# Reading One Helix Against a Transposase Surface

Let me begin with a tryptophan. It sat in a loop of our target, the C-terminal region of a transposase from the Bacillus cereus group, and it offered a broad, greasy, aromatic face amid a great deal of charge. Transposases are the enzymes that move DNA segments from one place in a genome to another.

The target chain, as modelled, was this: MPVYDITYLFYRKGKKAYLSCVKDSTTREILAYHVSSSLQMDIVYQTLDNLKERLGEVIHPEALLHSDQGIHYTHPEFQKRVREMGIRQSMSRRGNCLDNAPMESFFGHMKDELDYKDCQTFESLELNIKDYMEEYNYNRYQWTLKKMAPIEYRNHLLSA

The binder was a small helical protein of 89 residues, and it started out as follows: MSVEEIAERILERISELSIEELMELLRELLEETGGDGDLMVSALKEVLKRLSPEDQAFLMGAMLGAVPERVFAKAHFFLMRLRKRQAAQ

This is the structural model for those sequences.
Amino acid sequence: MPVYDITYLFYRKGKKAYLSCVKDSTTREILAYHVSSSLQMDIVYQTLDNLKERLGEVIHPEALLHSDQGIHYTHPEFQKRVREMGIRQSMSRRGNCLDNAPMESFFGHMKDELDYKDCQTFESLELNIKDYMEEYNYNRYQWTLKKMAPIEYRNHLLSA
Amino acid sequence: MSVEEIAERILERISELSIEELMELLRELLEETGGDGDLMVSALKEVLKRLSPEDQAFLMGAMLGAVPERVFAKAHFFLMRLRKRQAAQ
Repeated sequence: MPVYDITYLFYRKGKKAYLSCVKDSTTREILAYHVSSSLQMDIVYQTLDNLKERLGEVIHPEALLHSDQGIHYTHPEFQKRVREMGIRQSMSRRGNCLDNAPMESFFGHMKDELDYKDCQTFESLELNIKDYMEEYNYNRYQWTLKKMAPIEYRNHLLSA
Repeated sequence: MSVEEIAERILERISELSIEELMELLRELLEETGGDGDLMVSALKEVLKRLSPEDQAFLMGAMLGAVPERVFAKAHFFLMRLRKRQAAQ
């Protein structure tokens, strides 16, 4: 089940950036992301565009995108774009923190593992996050995934 | 134990140990630190800076079987950044 969330990053000089992510809750793969200096709606629209590129032309009829009830995901234009992609949308009930726990764990791991606070510029932060996301999907072994990385685990499930 | 003491114990012996022996050394060091993951990470970073690419890979392989996930992951991403900086020089 793809899960959507946004986190903020404070880096050098107290500057703030935002990371928008879509994560597969089964394989823990990061399916799409976008980093921005702004929390305006474009951050989620760009993430949806990146997700569309990742998923390709054939999207499963039962594809589902899950999020909390944040203002980005309840925005009519966001919901319209998700529908136009052929993806169903669901949102967690208020007070149900367990639905979003996998993404919060990912953000915690990333912030602990990536020394992003020393990045001097937004561009350096973007590059470090890009490198992290690629390495995470292919080589961040996870003990609860039989010590496999997310893409390795996906391939394991497909061959089983 | 100090960061330097842990690092020296690994560096002195890594070229002579089998992977199983290196795994046992890592487990012993982690136990001697009382399971202090941050101390272990600091020491492993110092070791990785001084190892050849072949010995870096050997150490990472031993860590996969001997240290907690957090310790492995922090060392892994440190090594990725280290190799990237060295390739740019």

The structures were computed, and so was every verdict on binding, which rested on how well the predicted interfaces scored; nothing here was measured.

That tryptophan was W143 of the target. Around it lay Y141, Q142 and the basic residues R140 and K147. Further along came an acidic stretch, with D112, E113 and D115, and then the helical residues N128, D131, Y132, E135 and Y136. The binder met this surface mostly with its helix 5. Its E69 paired with R140 and also lay against W143, R70 and K74 paired with D112, F77 settled among E113, Y132, E135 and R140, and K84 reached D131. From helix 4, L64 touched W143.

Each mutant below carried one change to the parent sequence, meaning the best design up to that point. Try to guess each result before I give it.

## 1. R81Q

The first change was on helix 5 of the binder. R81 made a salt bridge with the target's D115, and its side chain hydrogen-bonded to the backbone of E113. Glutamine is shorter and carries no charge.

The R81Q change was predicted to help binding, by a large margin, and it was carried forward. Q81 lay against L114 and D115, and its side chain hydrogen-bonded to the backbone of D115 and to N128. Nearby, M80 gained contact with D131. The likely reason is that a neutral, polar side chain suited this mixed spot, even at the cost of a salt bridge.

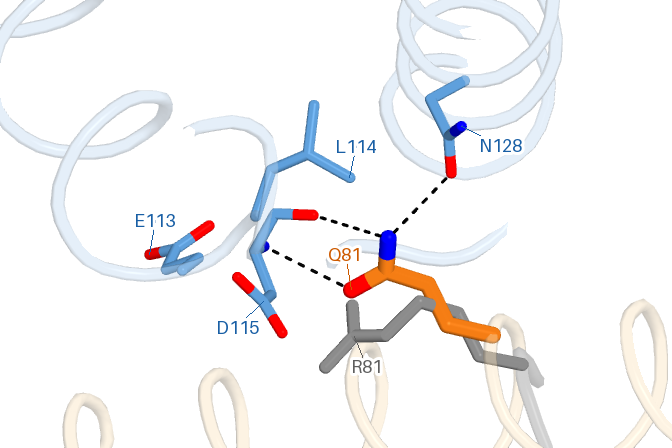
Close-up of R81Q, with the old side chain in gray, the new one in orange and the target's E113, L114, D115 and N128 in blue. Each close-up shows one of several predicted models, with close polar atoms joined by dashes; the discussion ignores those that don't recur across predictions.

## 2. A73G

Next came A73, in the middle of helix 5, whose small side chain rested on the target's E113. Glycine took even that methyl group away.

Relative to the parent sequence, A73G was predicted to make the interaction with the target much weaker, so alanine stayed. The model offered no placement we could trust, and so no new contacts could be read. Glycine is known to loosen helices, which may have mattered here as much as the lost methyl.

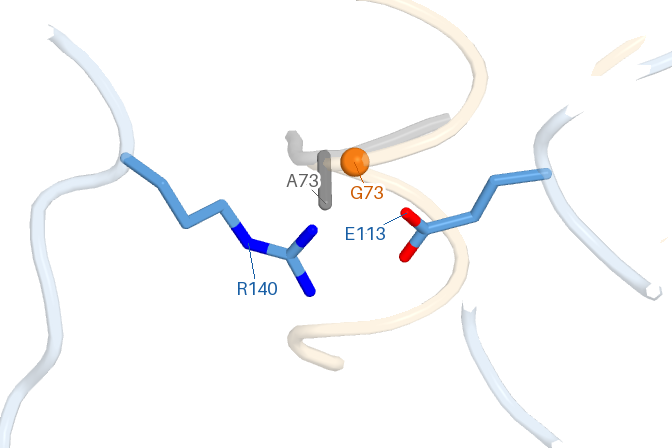
Close-up of A73G, showing the target's E113 and R140.

## 3. A73K

The same alanine was then replaced by lysine. With E113 as its neighbor, a positive charge looked reasonable on paper.

Binding-wise, the A73K mutant was predicted to be badly impaired, and the parent sequence was kept. Again the predicted arrangement was too uncertain to interpret. Lysine is far bulkier than alanine, so the probable trouble was size, which an attractive charge did not make up for.

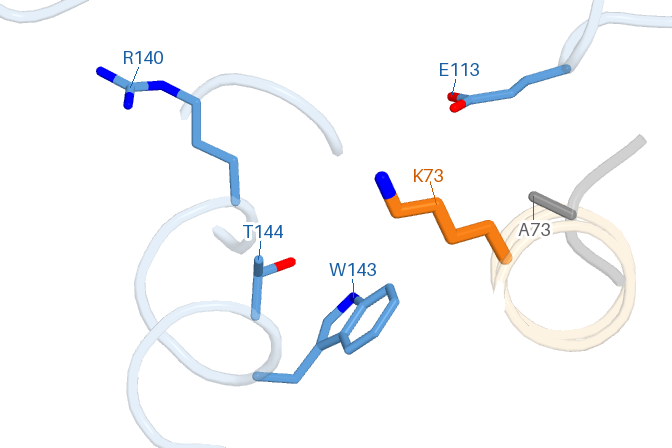
Close-up of A73K, showing the target's E113, R140, W143 and T144.

## 4. F77L

One turn further along helix 5 sat F77. In the parent sequence its ring touched E113, Y132, E135, Y136 and R140 of the target. Leucine is also greasy, but smaller and not aromatic.

With F77L in the binder, the complex was predicted to be much less stable, and phenylalanine remained. No reliable pose came out, so the loss cannot be traced contact by contact. My inference is that leucine was too small to replace a ring that served five target residues.

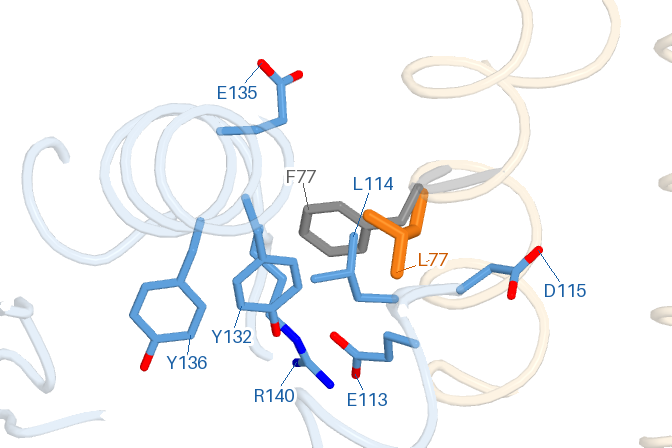
Close-up of F77L, laid onto the earlier design's pose, showing the target's E113, L114, D115, Y132, E135, Y136 and R140.

## 5. L64F

Now to helix 4, and back to the tryptophan. L64 lay against W143, while its backbone hydrogen-bonded to the target's K147. The change swapped leucine for an aromatic ring.

Seemingly, the L64F mutant's predicted affinity for the target was higher than the parent's, a plain gain, and it became the new parent sequence. F64 touched Y141 and K147 as well as W143, and the backbone hydrogen bond persisted. A larger, aromatic side chain probably covered more of this aromatic patch.

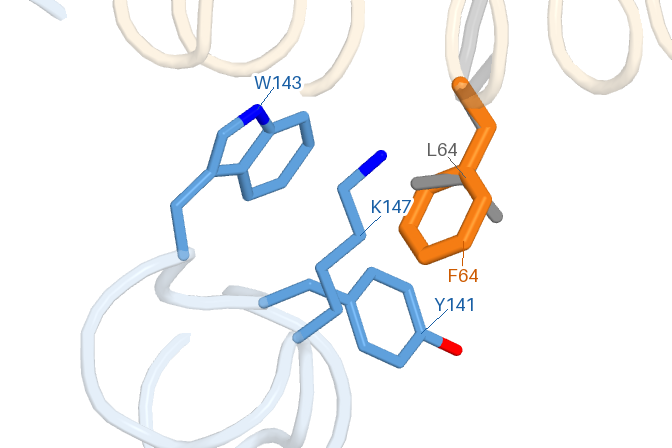
Close-up of L64F, showing the target's Y141, W143 and K147.

## 6. E69I

E69, at the start of helix 5, did several jobs. It formed a salt bridge with the target's R140, lay against Q142 and W143, and its side chain hydrogen-bonded to the backbone of W143. Isoleucine kept some bulk but dropped the charge.

The E69I change was predicted to hurt binding severely, and it was not kept. The model could not settle on an interface. An uncharged side chain cannot pair with R140, which is the simplest explanation.

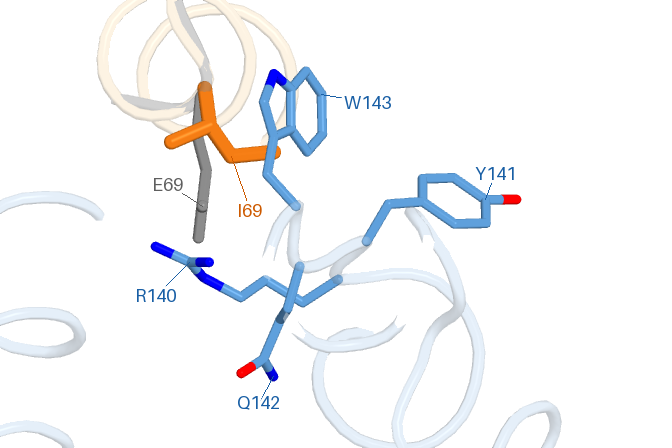
Close-up of E69I, laid onto the earlier design's pose, showing the target's R140, Y141, Q142 and W143.

## 7. E69F

If isoleucine was the wrong greasy residue, perhaps a ring would do better beside W143. Phenylalanine replaced the same E69, with the same salt bridge, packing and hydrogen bond at stake.

Relative to the parent sequence, E69F was predicted to make the interaction with the target far weaker, and glutamate stayed. No dependable contacts emerged. Aromatic bulk evidently did not stand in for the acid, which fits the idea that R140 wanted a negative partner.

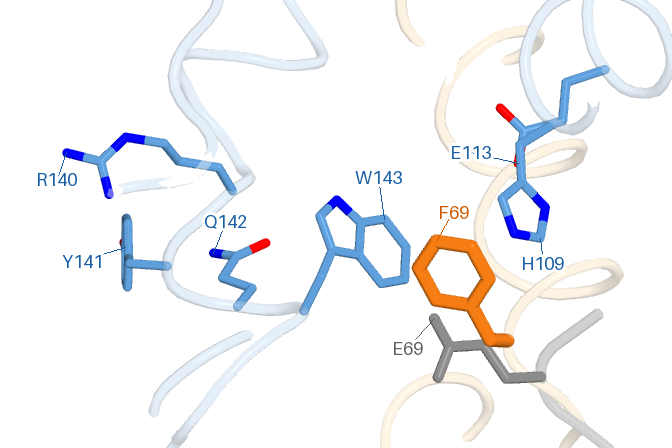
Close-up of E69F, showing the target's H109, E113, R140, Y141, Q142 and W143.

## 8. R70Y

The neighboring R70 had one listed partner, the target's D112, held by a salt bridge. Tyrosine offered a ring and a hydroxyl in place of the positive charge.

Binding-wise, the R70Y mutant was predicted to be greatly impaired, and the arginine was retained. The resulting pose was not credible enough to describe. Since tyrosine is neutral, losing the attraction to D112 is the likely cause.

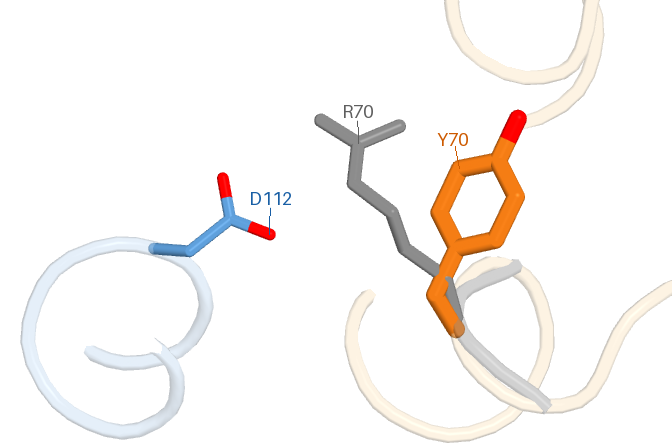
Close-up of R70Y, laid onto the earlier design's pose, showing the target's D112.

## 9. F64I

We returned to helix 4, where F64 now touched Y141, W143 and K147, with its backbone bonded to K147. Isoleucine was greasy but branched, and had no ring.

With F64I in the binder, the complex was predicted to be less stable, a plain loss rather than a collapse, and F64 was kept. I64 still reached Y141 and kept the backbone hydrogen bond to K147, but its side chain no longer touched W143 or K147. The smaller, non-aromatic side chain probably covered too little.

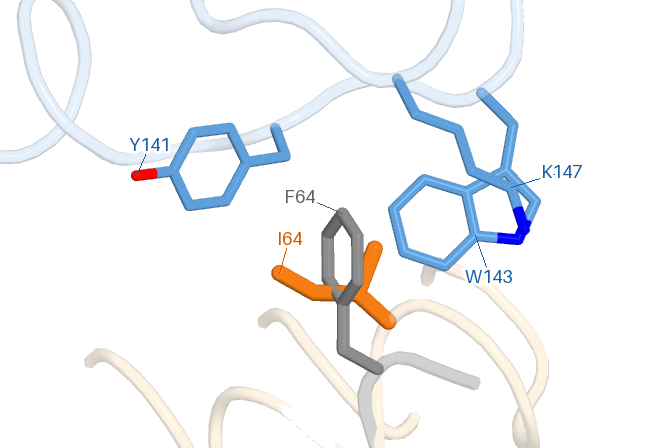
Close-up of F64I, showing the target's Y141, W143 and K147.

## 10. F64H

Histidine kept a ring at the same position, though a more polar one. The contacts in play were again Y141, W143 and K147.

Seemingly, the F64H mutant's predicted affinity for the target was much lower than the parent's, and the change was dropped. No trustworthy interface was returned. A ring alone was apparently not enough, and histidine's polarity is the likeliest fault in this greasy setting.

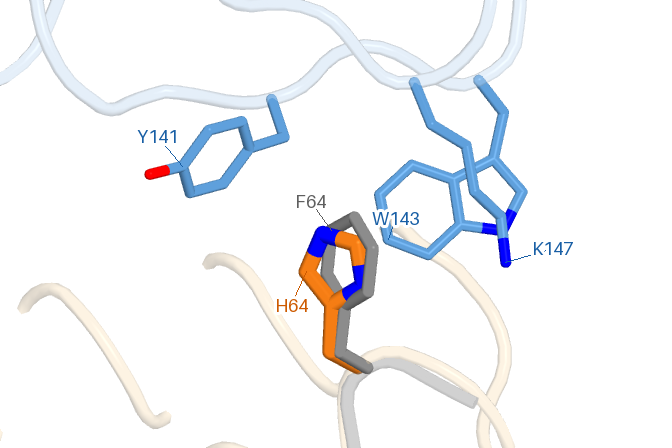
Close-up of F64H, laid onto the earlier design's pose, showing the target's Y141, W143 and K147.

## 11. E69D

Here was the gentlest test of E69. Aspartate kept the negative charge that R140 had paired with, and shortened the side chain by one carbon. The contacts with Q142 and W143 were also at stake.

The E69D change was predicted to hurt binding, again by a wide margin, so glutamate stayed. The model gave no firm placement. Charge alone, it seems, did not suffice, and the shorter reach is the natural suspect.

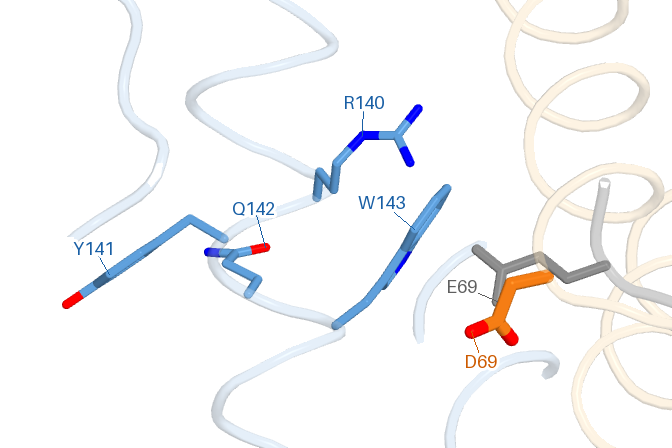
Close-up of E69D, showing the target's R140, Y141, Q142 and W143.

## 12. V67N

V67 lay in the loop between helices 4 and 5, and had only a marginal contact with the target's W143. Asparagine replaced a greasy side chain with a polar one.

Relative to the parent sequence, V67N was predicted to make the interaction with the target much weaker, and valine was kept. No confident arrangement followed, and the slight original contact does not explain so large a drop. The loop may have mattered to the binder's own shape, but that is a guess.

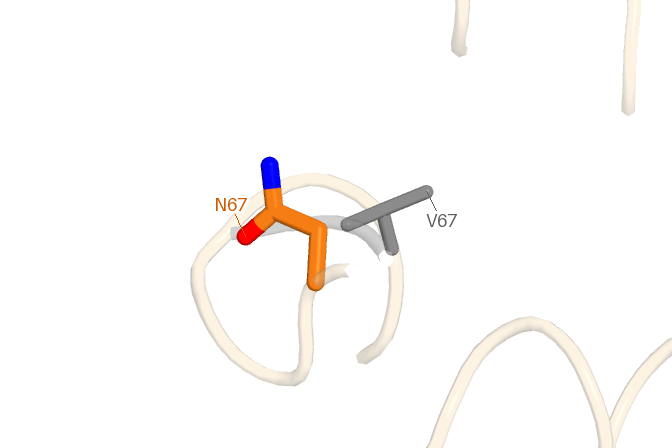
Close-up of V67N, laid onto the earlier design's pose, with no target residue close enough to be drawn.

## 13. R70K

Back at R70 and its salt bridge with D112, lysine preserved the positive charge that tyrosine had removed.

Binding-wise, the R70K mutant was predicted to be impaired, plainly but less drastically than some, and arginine stayed. K70 held no steady contact with the target, and both M80 and K84 lost their packing against D131. Having the right charge was not enough; lysine's different shape perhaps left it poorly placed for D112.

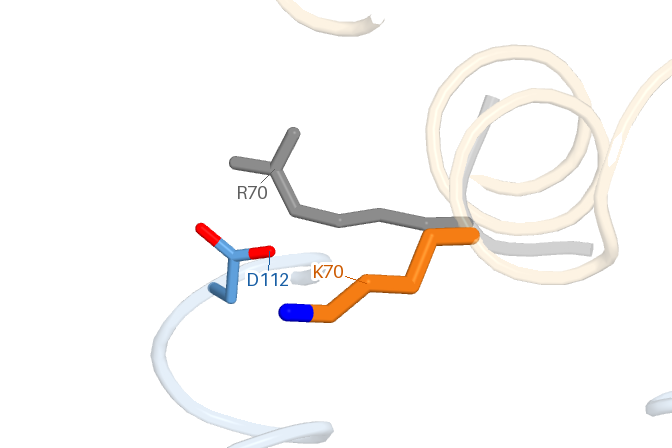
Close-up of R70K, showing the target's D112.

## 14. A73Q

A73, the small residue on E113, was tried once more, this time as glutamine, which is long, polar and neutral.

With A73Q in the binder, the complex was predicted to be far less stable, and alanine remained. This time there were contacts to read. Q73 lay against R140, and its side chain hydrogen-bonded to R140 and to the backbone of Y141. Yet E69 lost its salt bridge with R140 and its packing on Q142, and R70 ended up near R140, like charge beside like. The larger side chain probably gained its bonds at its neighbors' expense.

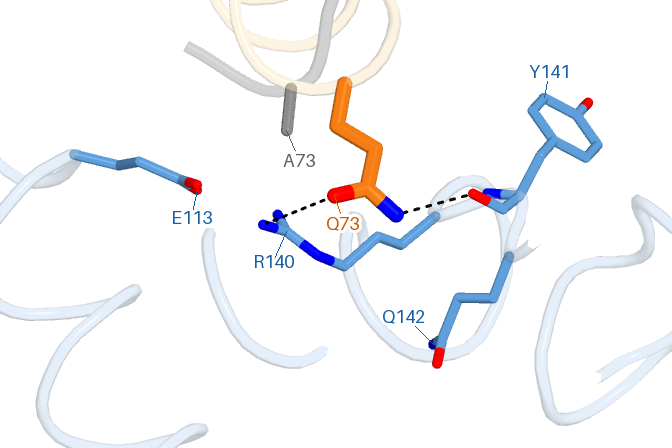
Close-up of A73Q, showing the target's E113, R140, Y141 and Q142.

## 15. F64G

Glycine at position 64 removed the side chain that had met Y141, W143 and K147, leaving only a backbone that could, in principle, still bond to K147.

Seemingly, the F64G mutant's predicted affinity for the target was far lower than the parent's, and F64 held its place. No reliable pose was found. The absence of any greasy side chain to cover the aromatic patch is the probable reason.

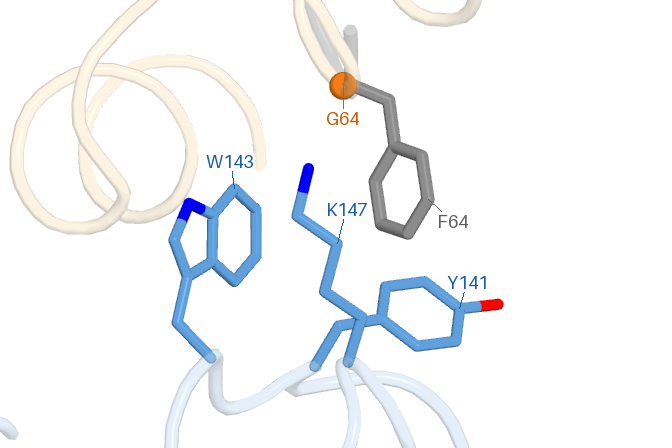
Close-up of F64G, laid onto the earlier design's pose, showing the target's Y141, W143 and K147.

## 16. M80Y

M80, on helix 5, rested on the target's D131 and E135. Tyrosine was bulkier and more rigid, with a hydroxyl at its tip.

The M80Y change was predicted to hurt binding, a plain loss, and methionine was kept. Y80 touched the same two residues, but H76 lost its packing on E135, and Q81 its packing on L114. A stiffer, larger side chain may have disturbed those neighbors.

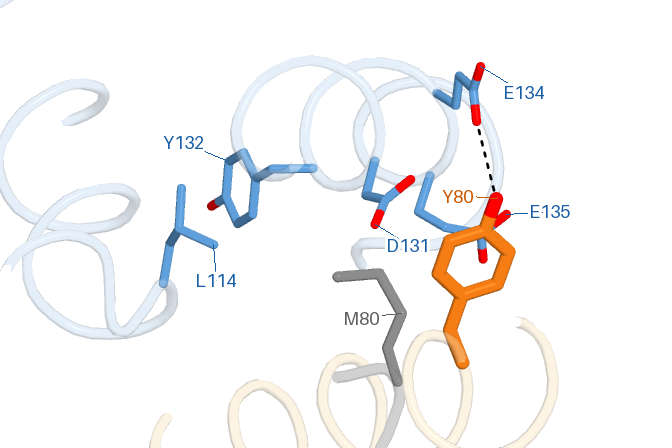
Close-up of M80Y, showing the target's L114, D131, Y132, E134 and E135.

## 17. P68K

P68 was the last loop residue before helix 5, and it only grazed W143. Lysine swapped a rigid residue for a flexible, charged one.

Relative to the parent sequence, P68K was predicted to make the interaction with the target much weaker, and proline stayed. The model found no convincing interface. As at V67, the contacts do not account for the size of the loss; proline's rigidity may have helped hold the loop.

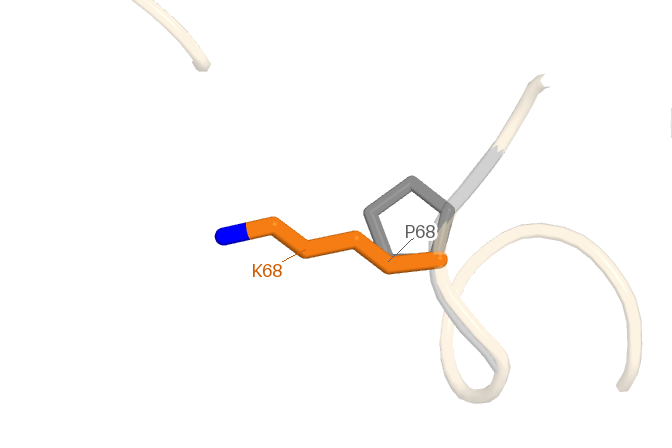
Close-up of P68K, laid onto the earlier design's pose, with no target residue close enough to be drawn.

## 18. F77Y

Finally, F77 became tyrosine. The ring that met E113, Y132, E135, Y136 and R140 was kept, and one hydroxyl was added.

Binding-wise, the F77Y mutant was predicted to be heavily impaired, and phenylalanine stayed. The whole pose shifted. Y77 kept E113, Y132 and E135 but lost Y136 and R140, while the salt bridges from E69 to R140 and from R70 to D112 disappeared. The added polar group apparently did not fit where the plain ring had.

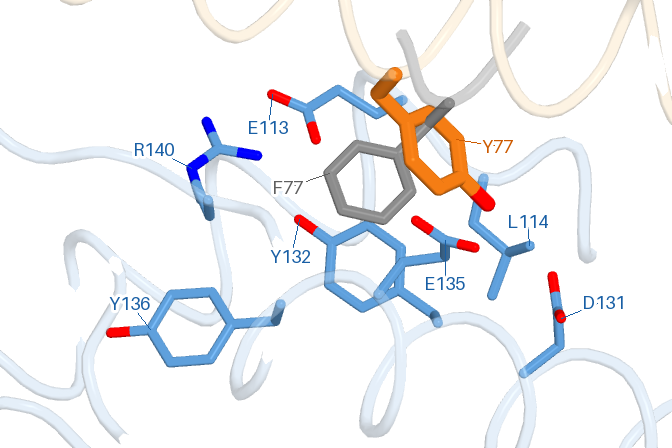
Close-up of F77Y, showing the target's E113, L114, D131, Y132, E135, Y136 and R140.

## What the target asked for

The best design overall was the parent sequence that stood at the end, the starting binder with R81Q and L64F. It was predicted to bind far better than the start, through an interface modelled with confidence: MSVEEIAERILERISELSIEELMELLRELLEETGGDGDLMVSALKEVLKRLSPEDQAFLMGAMFGAVPERVFAKAHFFLMQLRKRQAAQ

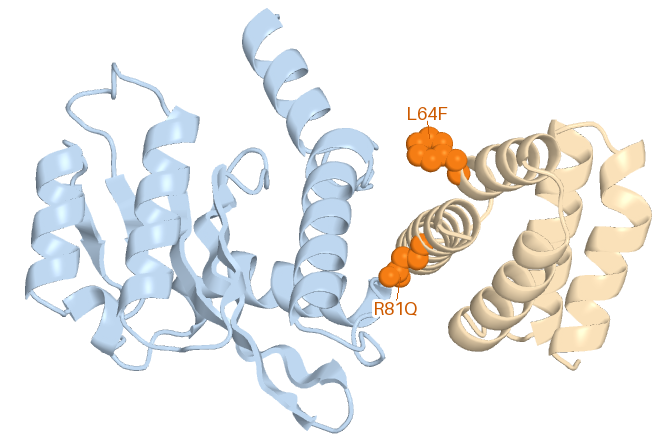
The whole final complex, with the target in pale blue, the binder in pale orange and the side chains that differ from the start as orange spheres.

What, then, did the predictions favor? Around the target's W143 and Y141, they favored a large, greasy, aromatic side chain at binder position 64. Phenylalanine was preferred to leucine and isoleucine, and histidine and glycine fared much worse. At 69 they favored glutamate specifically, with both its charge and its length, facing R140 and W143. At 70 they favored arginine opposite D112, since lysine kept the charge and still lost ground.

In the middle of helix 5, position 73 called for alanine: glycine, lysine and glutamine all failed badly in the models. Position 77 called for phenylalanine, neither trimmed to leucine nor given a hydroxyl. At 80, methionine was preferred to tyrosine, the only alternative tried. At 81, neutral glutamine was preferred to arginine beside L114, D115 and N128, so a salt bridge was not always the better choice.

F72, K74, H76 and K84 also touched the target, but they were never varied, so their contacts are a reason for care rather than proof of need. The loop residues V67 and P68 deserve the same care, because changing either was costly in the predictions for reasons the contacts do not show. For this target, then, the predictions favor a ring over the aromatic patch, well-matched charges at R140 and D112, and a small residue where the helix comes close. They warn against adding bulk at 73, polarity at 64 or 77, and against assuming that a similar side chain will do the same job.